Designing a nanobody against a TetR/AcrR family regulator

The target is a TetR/AcrR family transcriptional regulator from Spirochaetaceae, possibly just one domain of the protein. The binding site takes in helical stretches and neighboring loops, and it offers acidic, basic and hydrophobic side chains.

Target sequence: MPKIIDHDKRKQEILKRAFVIFAQKGYQDTNLSYIADRCGISRPTLYLYFKDKEEIFYYAVKQMTEGMFRDYKDLFTDDGQSEMIKLKFICRDIIEKCYRKRDFFSCLADFLFQMKRQGKDYSRDIEKRTVGLIYLFSKLIRQGIQKGEFRKVPAKETAYQLFSLIEAFAFQIAMIEKFEPEGAVEVTISYLDSLSVACV

Starting nanobody sequence: QVQLVESGGGLVQAGGSLRLSCTASGRTLDIIGDAWFRQAPGKEREFLATVYVASDSTYYMDSVKGRFTISRDKGKNTVYLQMDSLKPEDTAVYYCTALIRSGSARSYWGQGTQVTVSS

Predicted structure:
């Protein structure tokens, strides 16, 4: 019997495989024919789902970042657990994910450089992905201040500082071939500890 | 299925000490952190103390700082609350909670243990 194609599932499968290909070959060296071949489909069939390499890459990035927020959304709720514990978990998990996916993040950096040379500005798309995380950090910091876990710090500015620290480590992980992520985790945890009421 | 079981509650005179234990049961647990709460009759649940597993960093509410100590035994998946210099106002049901990763990270709660401090 002929197989019924779930186009949404097929699109997600293409993106998952494209993600791996981009991480292995880089953005510039990846072409649509190679992606189609590795997916077991024709190039015309690939065009049913995506108009070009830029779109495939954009959706691969979007799918990765949406999964990241999905992983933390349940921590938004004040469930009675410590906000410091939540922040430490989220920050460690983000840094470890950046390390495990460093080849893809190197590819992302190359993509952004190439797009800038073409006069294309993807910085707004990146900003959209960071707003949710900065909001989460700010909310957890504010809740921690209310509970007496944290010193009275400016929550929004502190959330920005925390995000900036993680962003700097994500860049170093992507650009420095032998960067050790545990050092980045320790620095970030030490920063979070400095926000504690008990830290004087 | 993860279960948290508190123990060590009971009756104690003012100025005395108790040590509460909370053991997480289940296969292969990735415990991120533990916390203790209490609830006195007619009051809202109150956060007391927490510990982050990876660094053993601890945090305490001012009302218990210096009197209560949270600690962990990683080999036994057990968190402790050592309570010293107990006061009648410490009378409450004490709850442990844990943030545990099994796929996604989730909070789990124990059933509570009664602590009664007599004058």
């Amino acid at each position: 019997m002929p197989k019924i194609i779930d186009h949404d599932k097929r699109k997600q499968e293409i993106l998952k495989r494209a993600f791996v290909i981009f991480a292995q070959k880089g953005y510039q060296d990846t072409n649509l024919s190679y992606i189609a071949d590795r997916c077991g489909i024709s190039r015309p069939t690939l065009y049913l789902y995506f108009k070009d390499k830029e779109e495939i890459f954009y959706y691969a990035v979007k799918q990765m970042t949406e999964g990241m927020f999905r992983d933390y959304k349940d921590l938004f709720t004040d469930d009675g657990q410590s906000e410091m514990i939540k922040l430490k978990f989220i920050c460690r998990d983000i840094i470890e994910k950046c390390y495990r996916k460093r080849d893809f993040f190197s590819c992302l950096a190359d993509f952004l450089f190439q797009m800038k040379r073409q006069g294309k500005d993807y910085s707004r798309d990146i900003e959209k992905r960071t707003v949710g995380l900065i909001y989460l950090f700010s909310k957890l910091i504010r809740q921690g201040i209310q509970k007496g876990e944290f010193r009275k710090v400016p929550a929004k500015e502190t959330a920005y500082q925390l995000f900036s620290l993680i962003e700097a480590f994500a860049f170093q992980i992507a650009m420095i071939e032998k960067f050790e992520p545990e050092g980045a985790v320790e620095v970030t945890i030490s920063y979070l500890d400095s926000l504690s009421v008990a830290c004087v | 299925q993860v279960q948290l079981v508190e123990s060590g509650g009971g009756l104690v005179q003012a100025g005395g000490s108790l040590r509460l234990s909370c053991t997480a049961s289940g296969r292969t647990l990735d415990i991120i952190g533990d916390a203790w709460f209490r609830q006195a009759p007619g009051k809202e649940r109150e956060f007391l103390a927490t510990v982050y597993v990876a660094s053993d960093s601890t945090y305490y509410m001012d009302s218990v700082k210096g009197r209560f100590t949270i600690s962990r035994d990683k080999g036994k998946n057990t968190v402790y609350l050592q309570m010293d210099s107990l006061k009648p106002e410490d009378t409450a049901v004490y709850y442990c909670t844990a943030l545990i990763r099994s796929g996604s990270a989730r909070s789990y709660w124990g059933q509570g243990t009664q602590v009664t401090v007599s004058s």

All structures and binding outcomes here are computed, and none is measured in a laboratory. The nanobody is numbered sequentially along its chain, not by an antibody scheme. Mutations always belong to the nanobody, and each variant is built on and compared with the working design, meaning the best one so far.

Should Ser107Leu be considered a gain-of-binding variant? No, it is predicted to lose a great deal of binding. In the starting design, Ser107 in CDR3 hydrogen bonds to the target's Asp79. Leucine has no hydroxyl for that bond and brings a greasy branch up to an acidic loop. The variant yields no reliable bound structure, so this explanation is an inference. Serine stays.

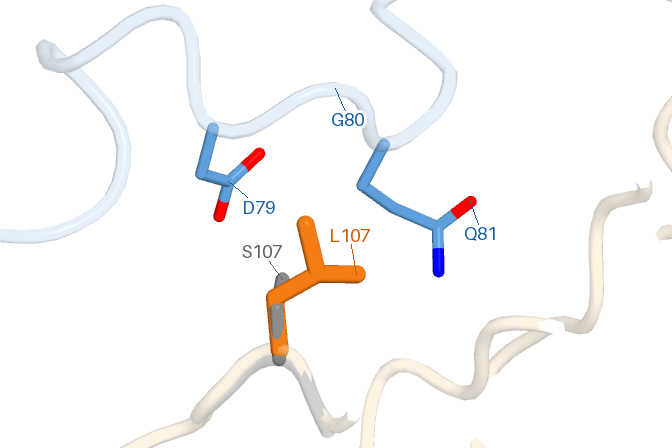
Ser107Leu laid onto the earlier pose near target Asp79, Gly80 and Gln81, with the old side chain gray, the new one orange and target residues blue. These views use one predicted model apiece and draw its polar contacts as dashes; the text counts only contacts that most of the models share.

Does Thr50Phe/Tyr52Trp lose or gain affinity relative to the working design? It loses predicted affinity by a wide margin. In CDR2, Thr50 rests against the target's Ser82 and Ile85, while Tyr52 lies on Ile85 and Lys88 and hydrogen bonds to Arg92. With both enlarged, the nanobody has no convincing placement. The new rings may crowd the helix, but neither mutation can be blamed individually, and both are dropped.

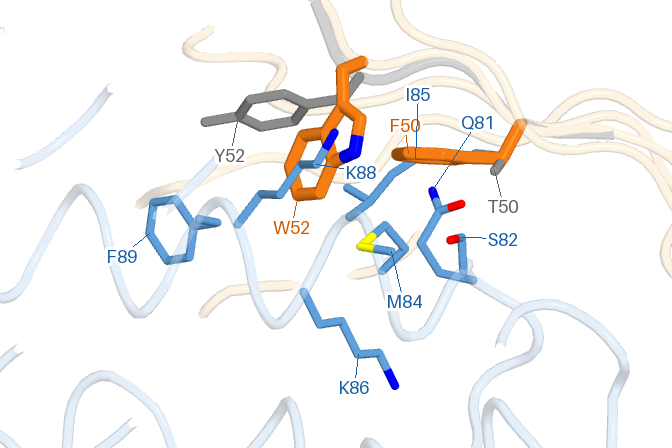
Thr50Phe/Tyr52Trp laid onto the earlier pose, with target residues including Ser82, Ile85 and Lys88.

Is Asp34Gln bad news for binding? No, it is good news: predicted binding rises sharply. Asp34 in CDR1 only grazes the target's Gln81 and Ile85, and glutamine only grazes Gln81, so the changes that matter seem to lie elsewhere. The nanobody's Thr50 gains a hydrogen bond to target Gln81, its Thr97 gains one to the backbone of Gly80, and its Phe47 settles against Ser82. In exchange, its Leu99 leaves target Ile85 and its Ser107 releases Asp79. Removing a negative charge may let the nanobody sit better against this acidic loop. The variant becomes the working design.

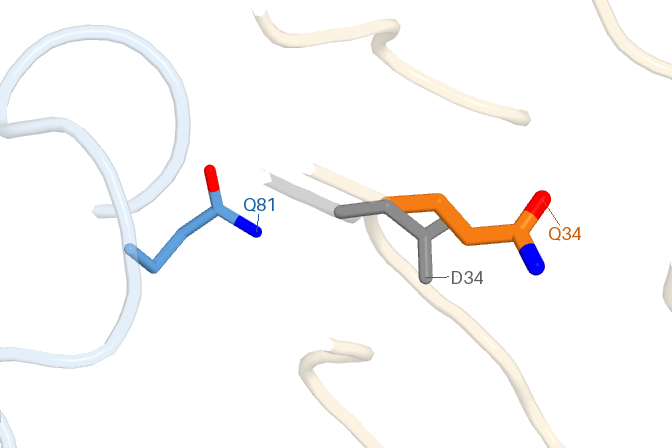
Asp34Gln beside target Gln81.

How would Gly33Arg/Gln34Tyr change the interaction with the target? It would weaken it, according to the prediction. Both CDR1 residues initially have only slight contact, Gly33 with the target's Gln81 and Ile85, and Gln34 with Gln81. Arg33 forms a salt bridge with target Asp78 and leans on Gln81, while Tyr34 makes no lasting contact. The nanobody also binds in a different pose, which may cost more than the salt bridge returns. The two effects cannot be separated, and neither mutation is kept.

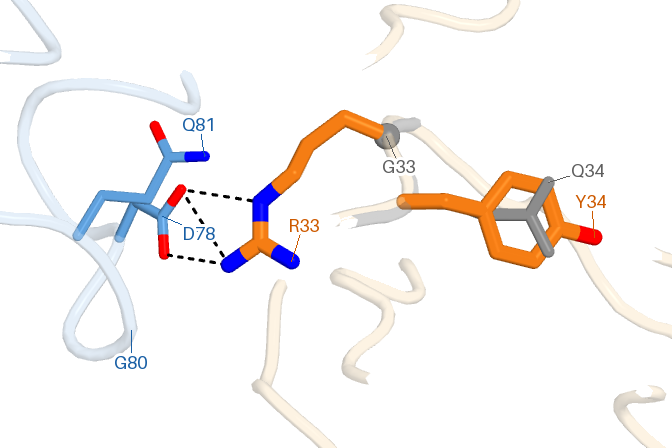
Gly33Arg/Gln34Tyr near target Asp78, Gly80 and Gln81, with the old binder laid onto the new pose.

With Arg106Asp, would the nanobody hold the target more firmly? No, it is expected to hold far less firmly. Arg106 in CDR3 merely brushes the target's Asp78, yet with aspartate there no dependable complex emerges. Charges act beyond direct contact, so a likely cause is that attraction to the acidic loop turns into repulsion. Arginine is retained.

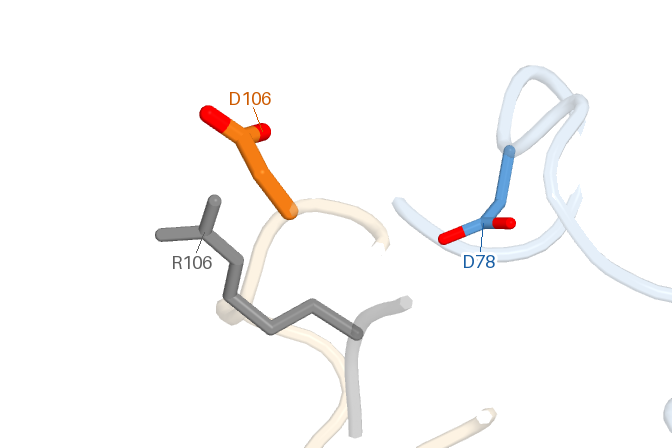
Arg106Asp laid onto the earlier pose beside target Asp78.

Is Ser107His deleterious to binding? Yes, it is predicted to be severely deleterious. In the working design, Ser107 hydrogen bonds to the target's Asp78 through both backbone and side chain, and it nestles against Gly80. The histidine variant cannot be placed with confidence. Since histidine can form hydrogen bonds, polarity alone seems insufficient, and its ring is probably too large for the spot. The mutation is discarded.

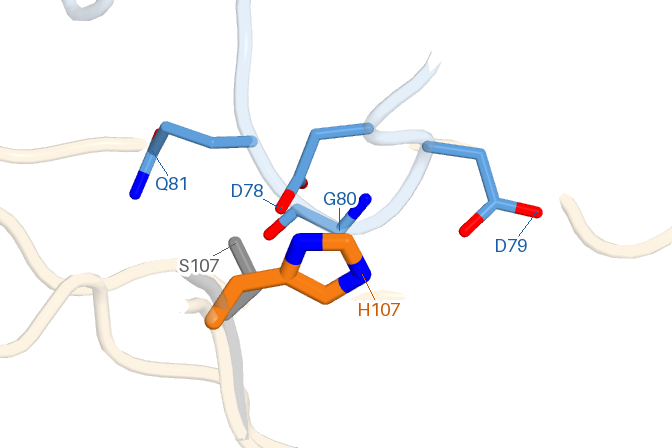
Ser107His laid onto the earlier pose near target Asp78, Asp79, Gly80 and Gln81.

Does Ala35His count as a gain-of-binding variant? No, its computed binding falls steeply. Ala35 in CDR1 lightly touches the target's Gln81, and histidine leaves the nanobody without a well-defined pose. So slight a contact does not explain the loss, although a ring may lack room where a methyl group fits. Alanine stays.

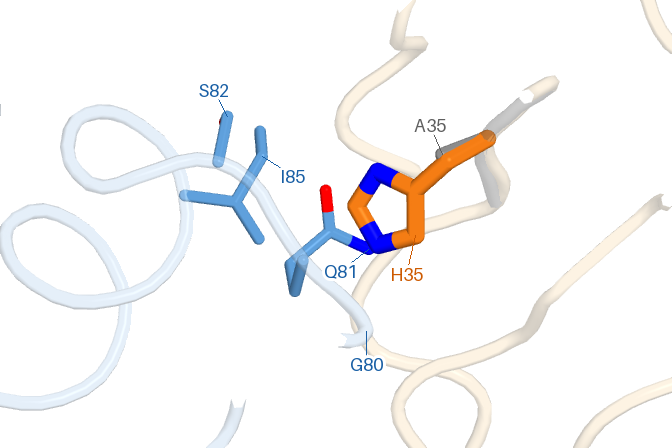
Ala35His laid onto the earlier pose near target Gly80, Gln81, Ser82 and Ile85.

Compared with the working design, does Tyr52Asp lose or gain affinity? It gains predicted affinity. Tyr52 in CDR2 now covers the target's Ile85, Lys88 and Ile189 and hydrogen bonds to Arg92. Aspartate gives up the packing against Lys88 and Ile189, but it still touches Ile85 and makes a salt bridge with Arg92. This basic patch appears to value a complementary charge above a broad aromatic surface. Asp52 is carried forward.

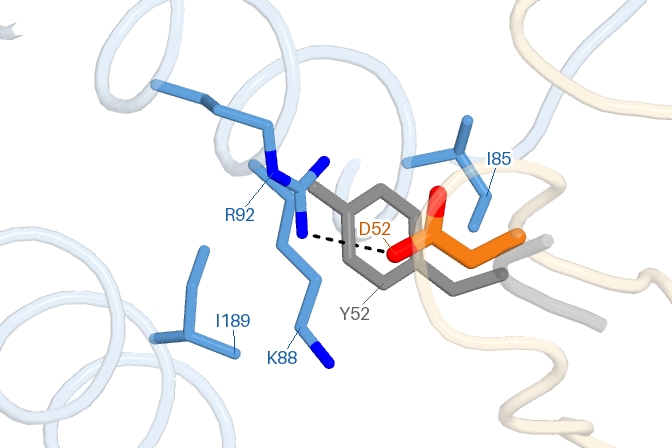
Tyr52Asp with target Ile85, Lys88, Arg92 and Ile189.

Does Ile31Arg spell trouble for binding? No, predicted binding is about the same. Neither isoleucine nor arginine at this CDR1 position keeps any steady contact with the target, which probably explains why so large a chemical change matters so little. The working design keeps isoleucine.

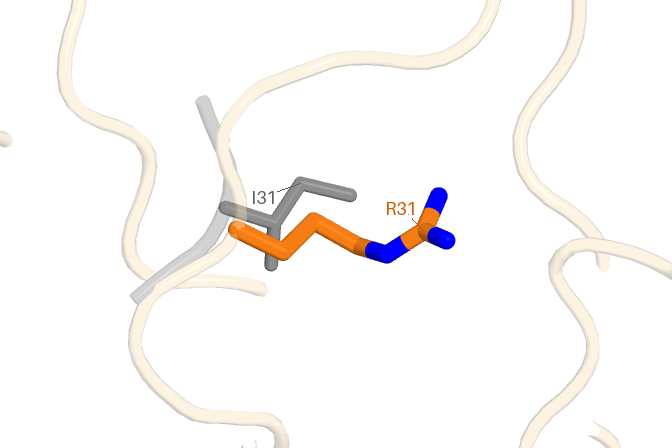
Ile31Arg, with no target residue close enough to be drawn.

What would Ser107Met do to the interaction? It would greatly weaken the modelled interaction. Ser107 still has both hydrogen bonds to the target's Asp78 and its fit against Gly80, and it now also bonds to the Gly80 backbone. Methionine is flexible but cannot replace the hydroxyl, and no credible bound arrangement results. Leucine, histidine and methionine are all larger than serine, which suggests a tight space suited to a small polar residue. Serine remains.

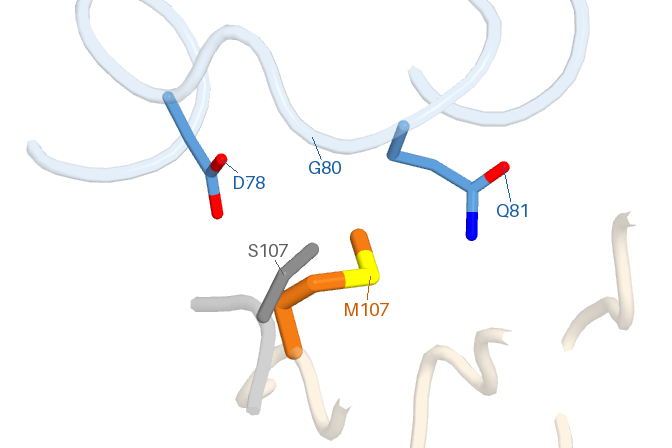
Ser107Met near target Asp78, Gly80 and Gln81.

Would the nanobody grip the target more firmly with Ser55Asp/Asp56Gly? Yes, the predicted grip is firmer. Ser55 in CDR2 just reaches the target's Arg92, whereas Asp55 forms salt bridges with both Lys88 and Arg92. Position 56 has no steady target contact as either aspartate or glycine. The pair in effect moves a negative charge to where it can meet the basic patch. That is a plausible source of the gain, but glycine may also help the loop turn, and neither mutation is tested alone. Both enter the working design.

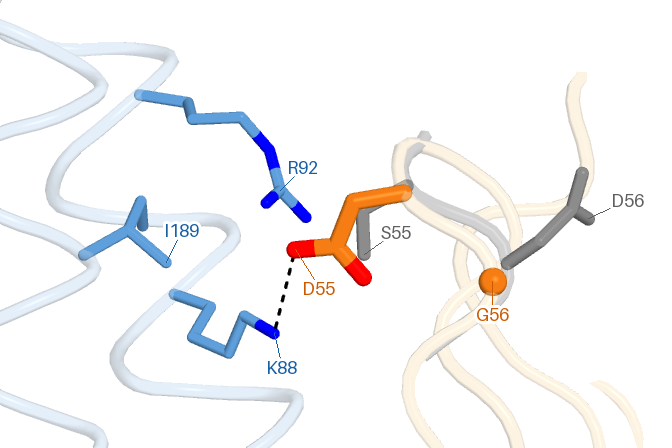
Ser55Asp/Asp56Gly with target Lys88, Arg92 and Ile189.

Is Arg106Lys harmful to binding? No, it is predicted to be neutral. Lysine skims the target's Asp78 just as arginine does. Together with the aspartate result, this suggests that charge matters more than exact shape at this CDR3 position. The working design is unchanged.

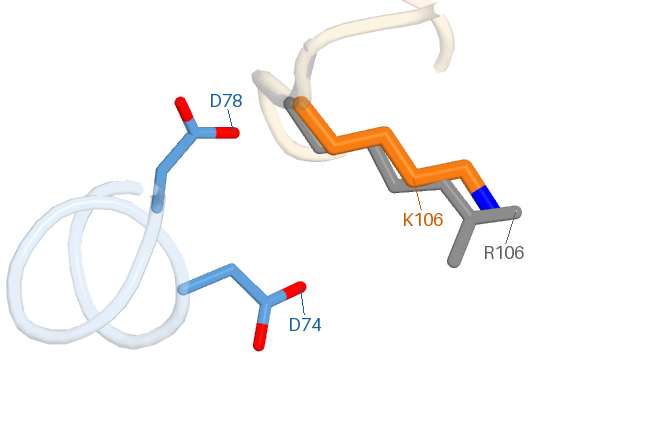
Arg106Lys near target Asp74 and Asp78.

Should Asp52Arg be classed as a gain-of-binding variant? No, it suffers a large predicted loss of binding. By this stage, Asp52 touches the target's Ile85 and forms salt bridges with both Lys88 and Arg92. Arginine cannot make those bridges and would put a long, positive side chain beside two others. The absence of any trustworthy pose is consistent with such repulsion. Aspartate stays.

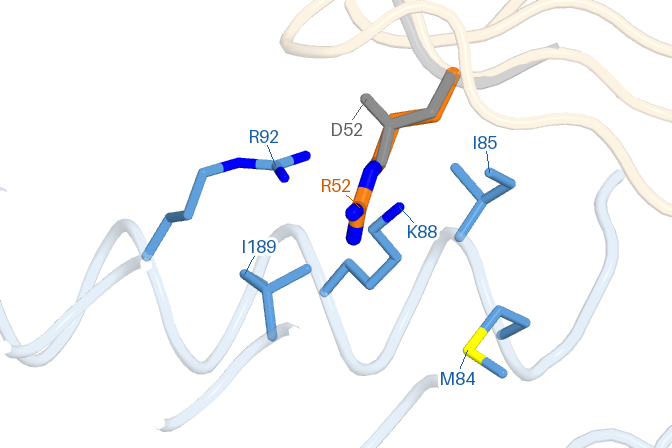
Asp52Arg laid onto the earlier pose, with target residues including Ile85, Lys88 and Arg92.

Does affinity go down or up with Thr97Tyr? Computed affinity goes far down. Thr97, at the base of CDR3, sits against the target's Gly80 and hydrogen bonds to its backbone. With tyrosine, the complex takes no reliable form. Tyrosine also has a hydroxyl, but it is carried at the far end of a ring that probably cannot fit so near the target's main chain. Threonine is kept.

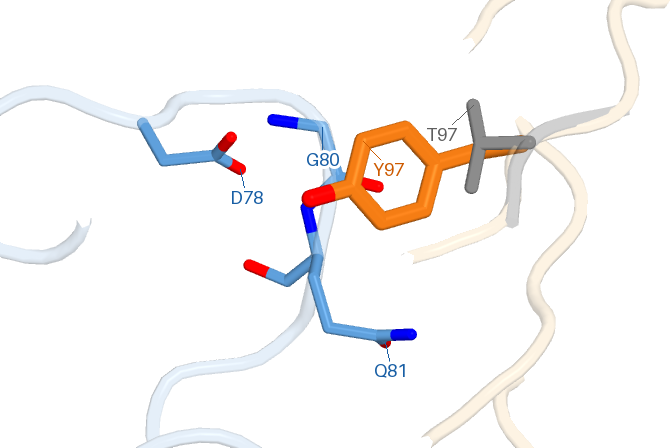
Thr97Tyr laid onto the earlier pose near target Asp78, Gly80 and Gln81.

Is Ser104Leu bad news for the complex? No, the news is neutral, with little change in predicted binding. Ser104 in CDR3 hydrogen bonds to the target's Asp74 and to the backbone of Asp71, while leucine simply lies against Asp71. Elsewhere, the nanobody's Asp52 gains packing on target Lys88, and its Ser107 loses the bond to the Gly80 backbone. These changes may offset one another, or the bonds of Ser104 may be worth little. Leucine is not adopted.

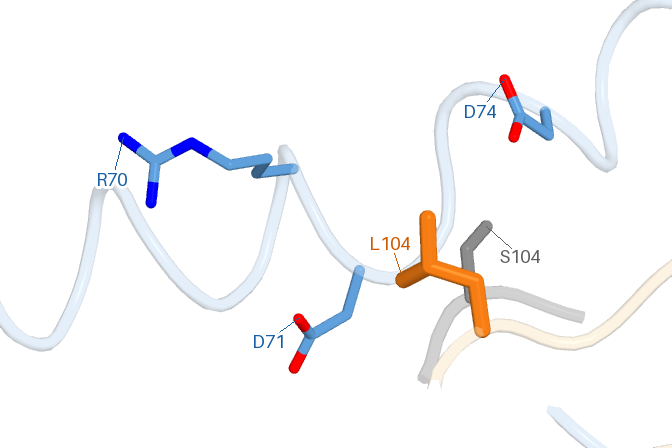
Ser104Leu with target Arg70, Asp71 and Asp74.

How would Ala105Val/Arg106Lys alter the interaction? It likely would not alter it, as the predicted binding is about level. Valine in CDR3 packs against the target's Leu75 and Phe89, just as alanine does, and lysine keeps arginine's faint contact with Asp78. The nanobody's Ser104 loses its hydrogen bond to target Asp74. Since Arg106Lys is neutral alone, valine appears to be tolerated without adding anything. Neither mutation is carried forward.

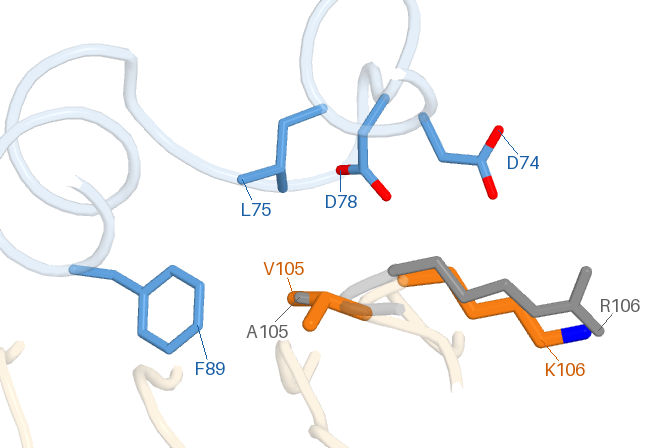
Ala105Val/Arg106Lys with target Asp74, Leu75, Asp78 and Phe89.

The best design overall carries Asp34Gln/Tyr52Asp/Ser55Asp/Asp56Gly. It is predicted to bind far better than the starting nanobody, and its interface is modelled with confidence.

Final nanobody sequence: QVQLVESGGGLVQAGGSLRLSCTASGRTLDIIGQAWFRQAPGKEREFLATVDVADGSTYYMDSVKGRFTISRDKGKNTVYLQMDSLKPEDTAVYYCTALIRSGSARSYWGQGTQVTVSS

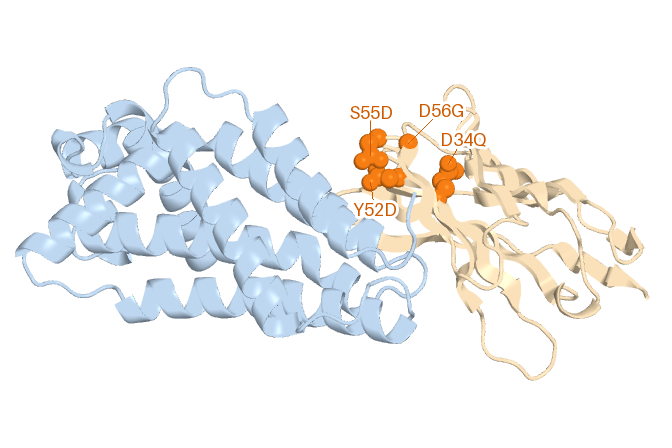
The whole final complex, with the target pale blue, the nanobody pale orange and the side chains that differ from the start shown as orange spheres.

The predictions favor a binder that treats the charged parts of this site differently. The target's Lys88 and Arg92 call for acidic partners, supplied by the nanobody's Asp52 and Asp55. The target's loop from Asp78 to Gln81 suits small hydrogen-bonding side chains at nanobody positions 50, 97 and 107, with neutral glutamine preferred to aspartate at 34 and either arginine or lysine at 106.

The target's Leu75, Ile85 and Phe89 provide the hydrophobic surface. In the final model, the nanobody's Ile32, Arg101 and Ala105 cover Phe89, its Leu99 and Ala105 meet Leu75, and its Tyr59 lies on Met84 and Ile85. Its framework residues Phe37 and Trp109 rest on target Gly80, though of all these only Ala105 is varied. Nanobody positions 31, 104 and 105 tolerate the replacements tried, with no predicted benefit. The predictions argue against bulky side chains at 35, 97 and 107, paired large substitutions at 33 and 34 or at 50 and 52, a negative charge at 106, and a positive charge at 52.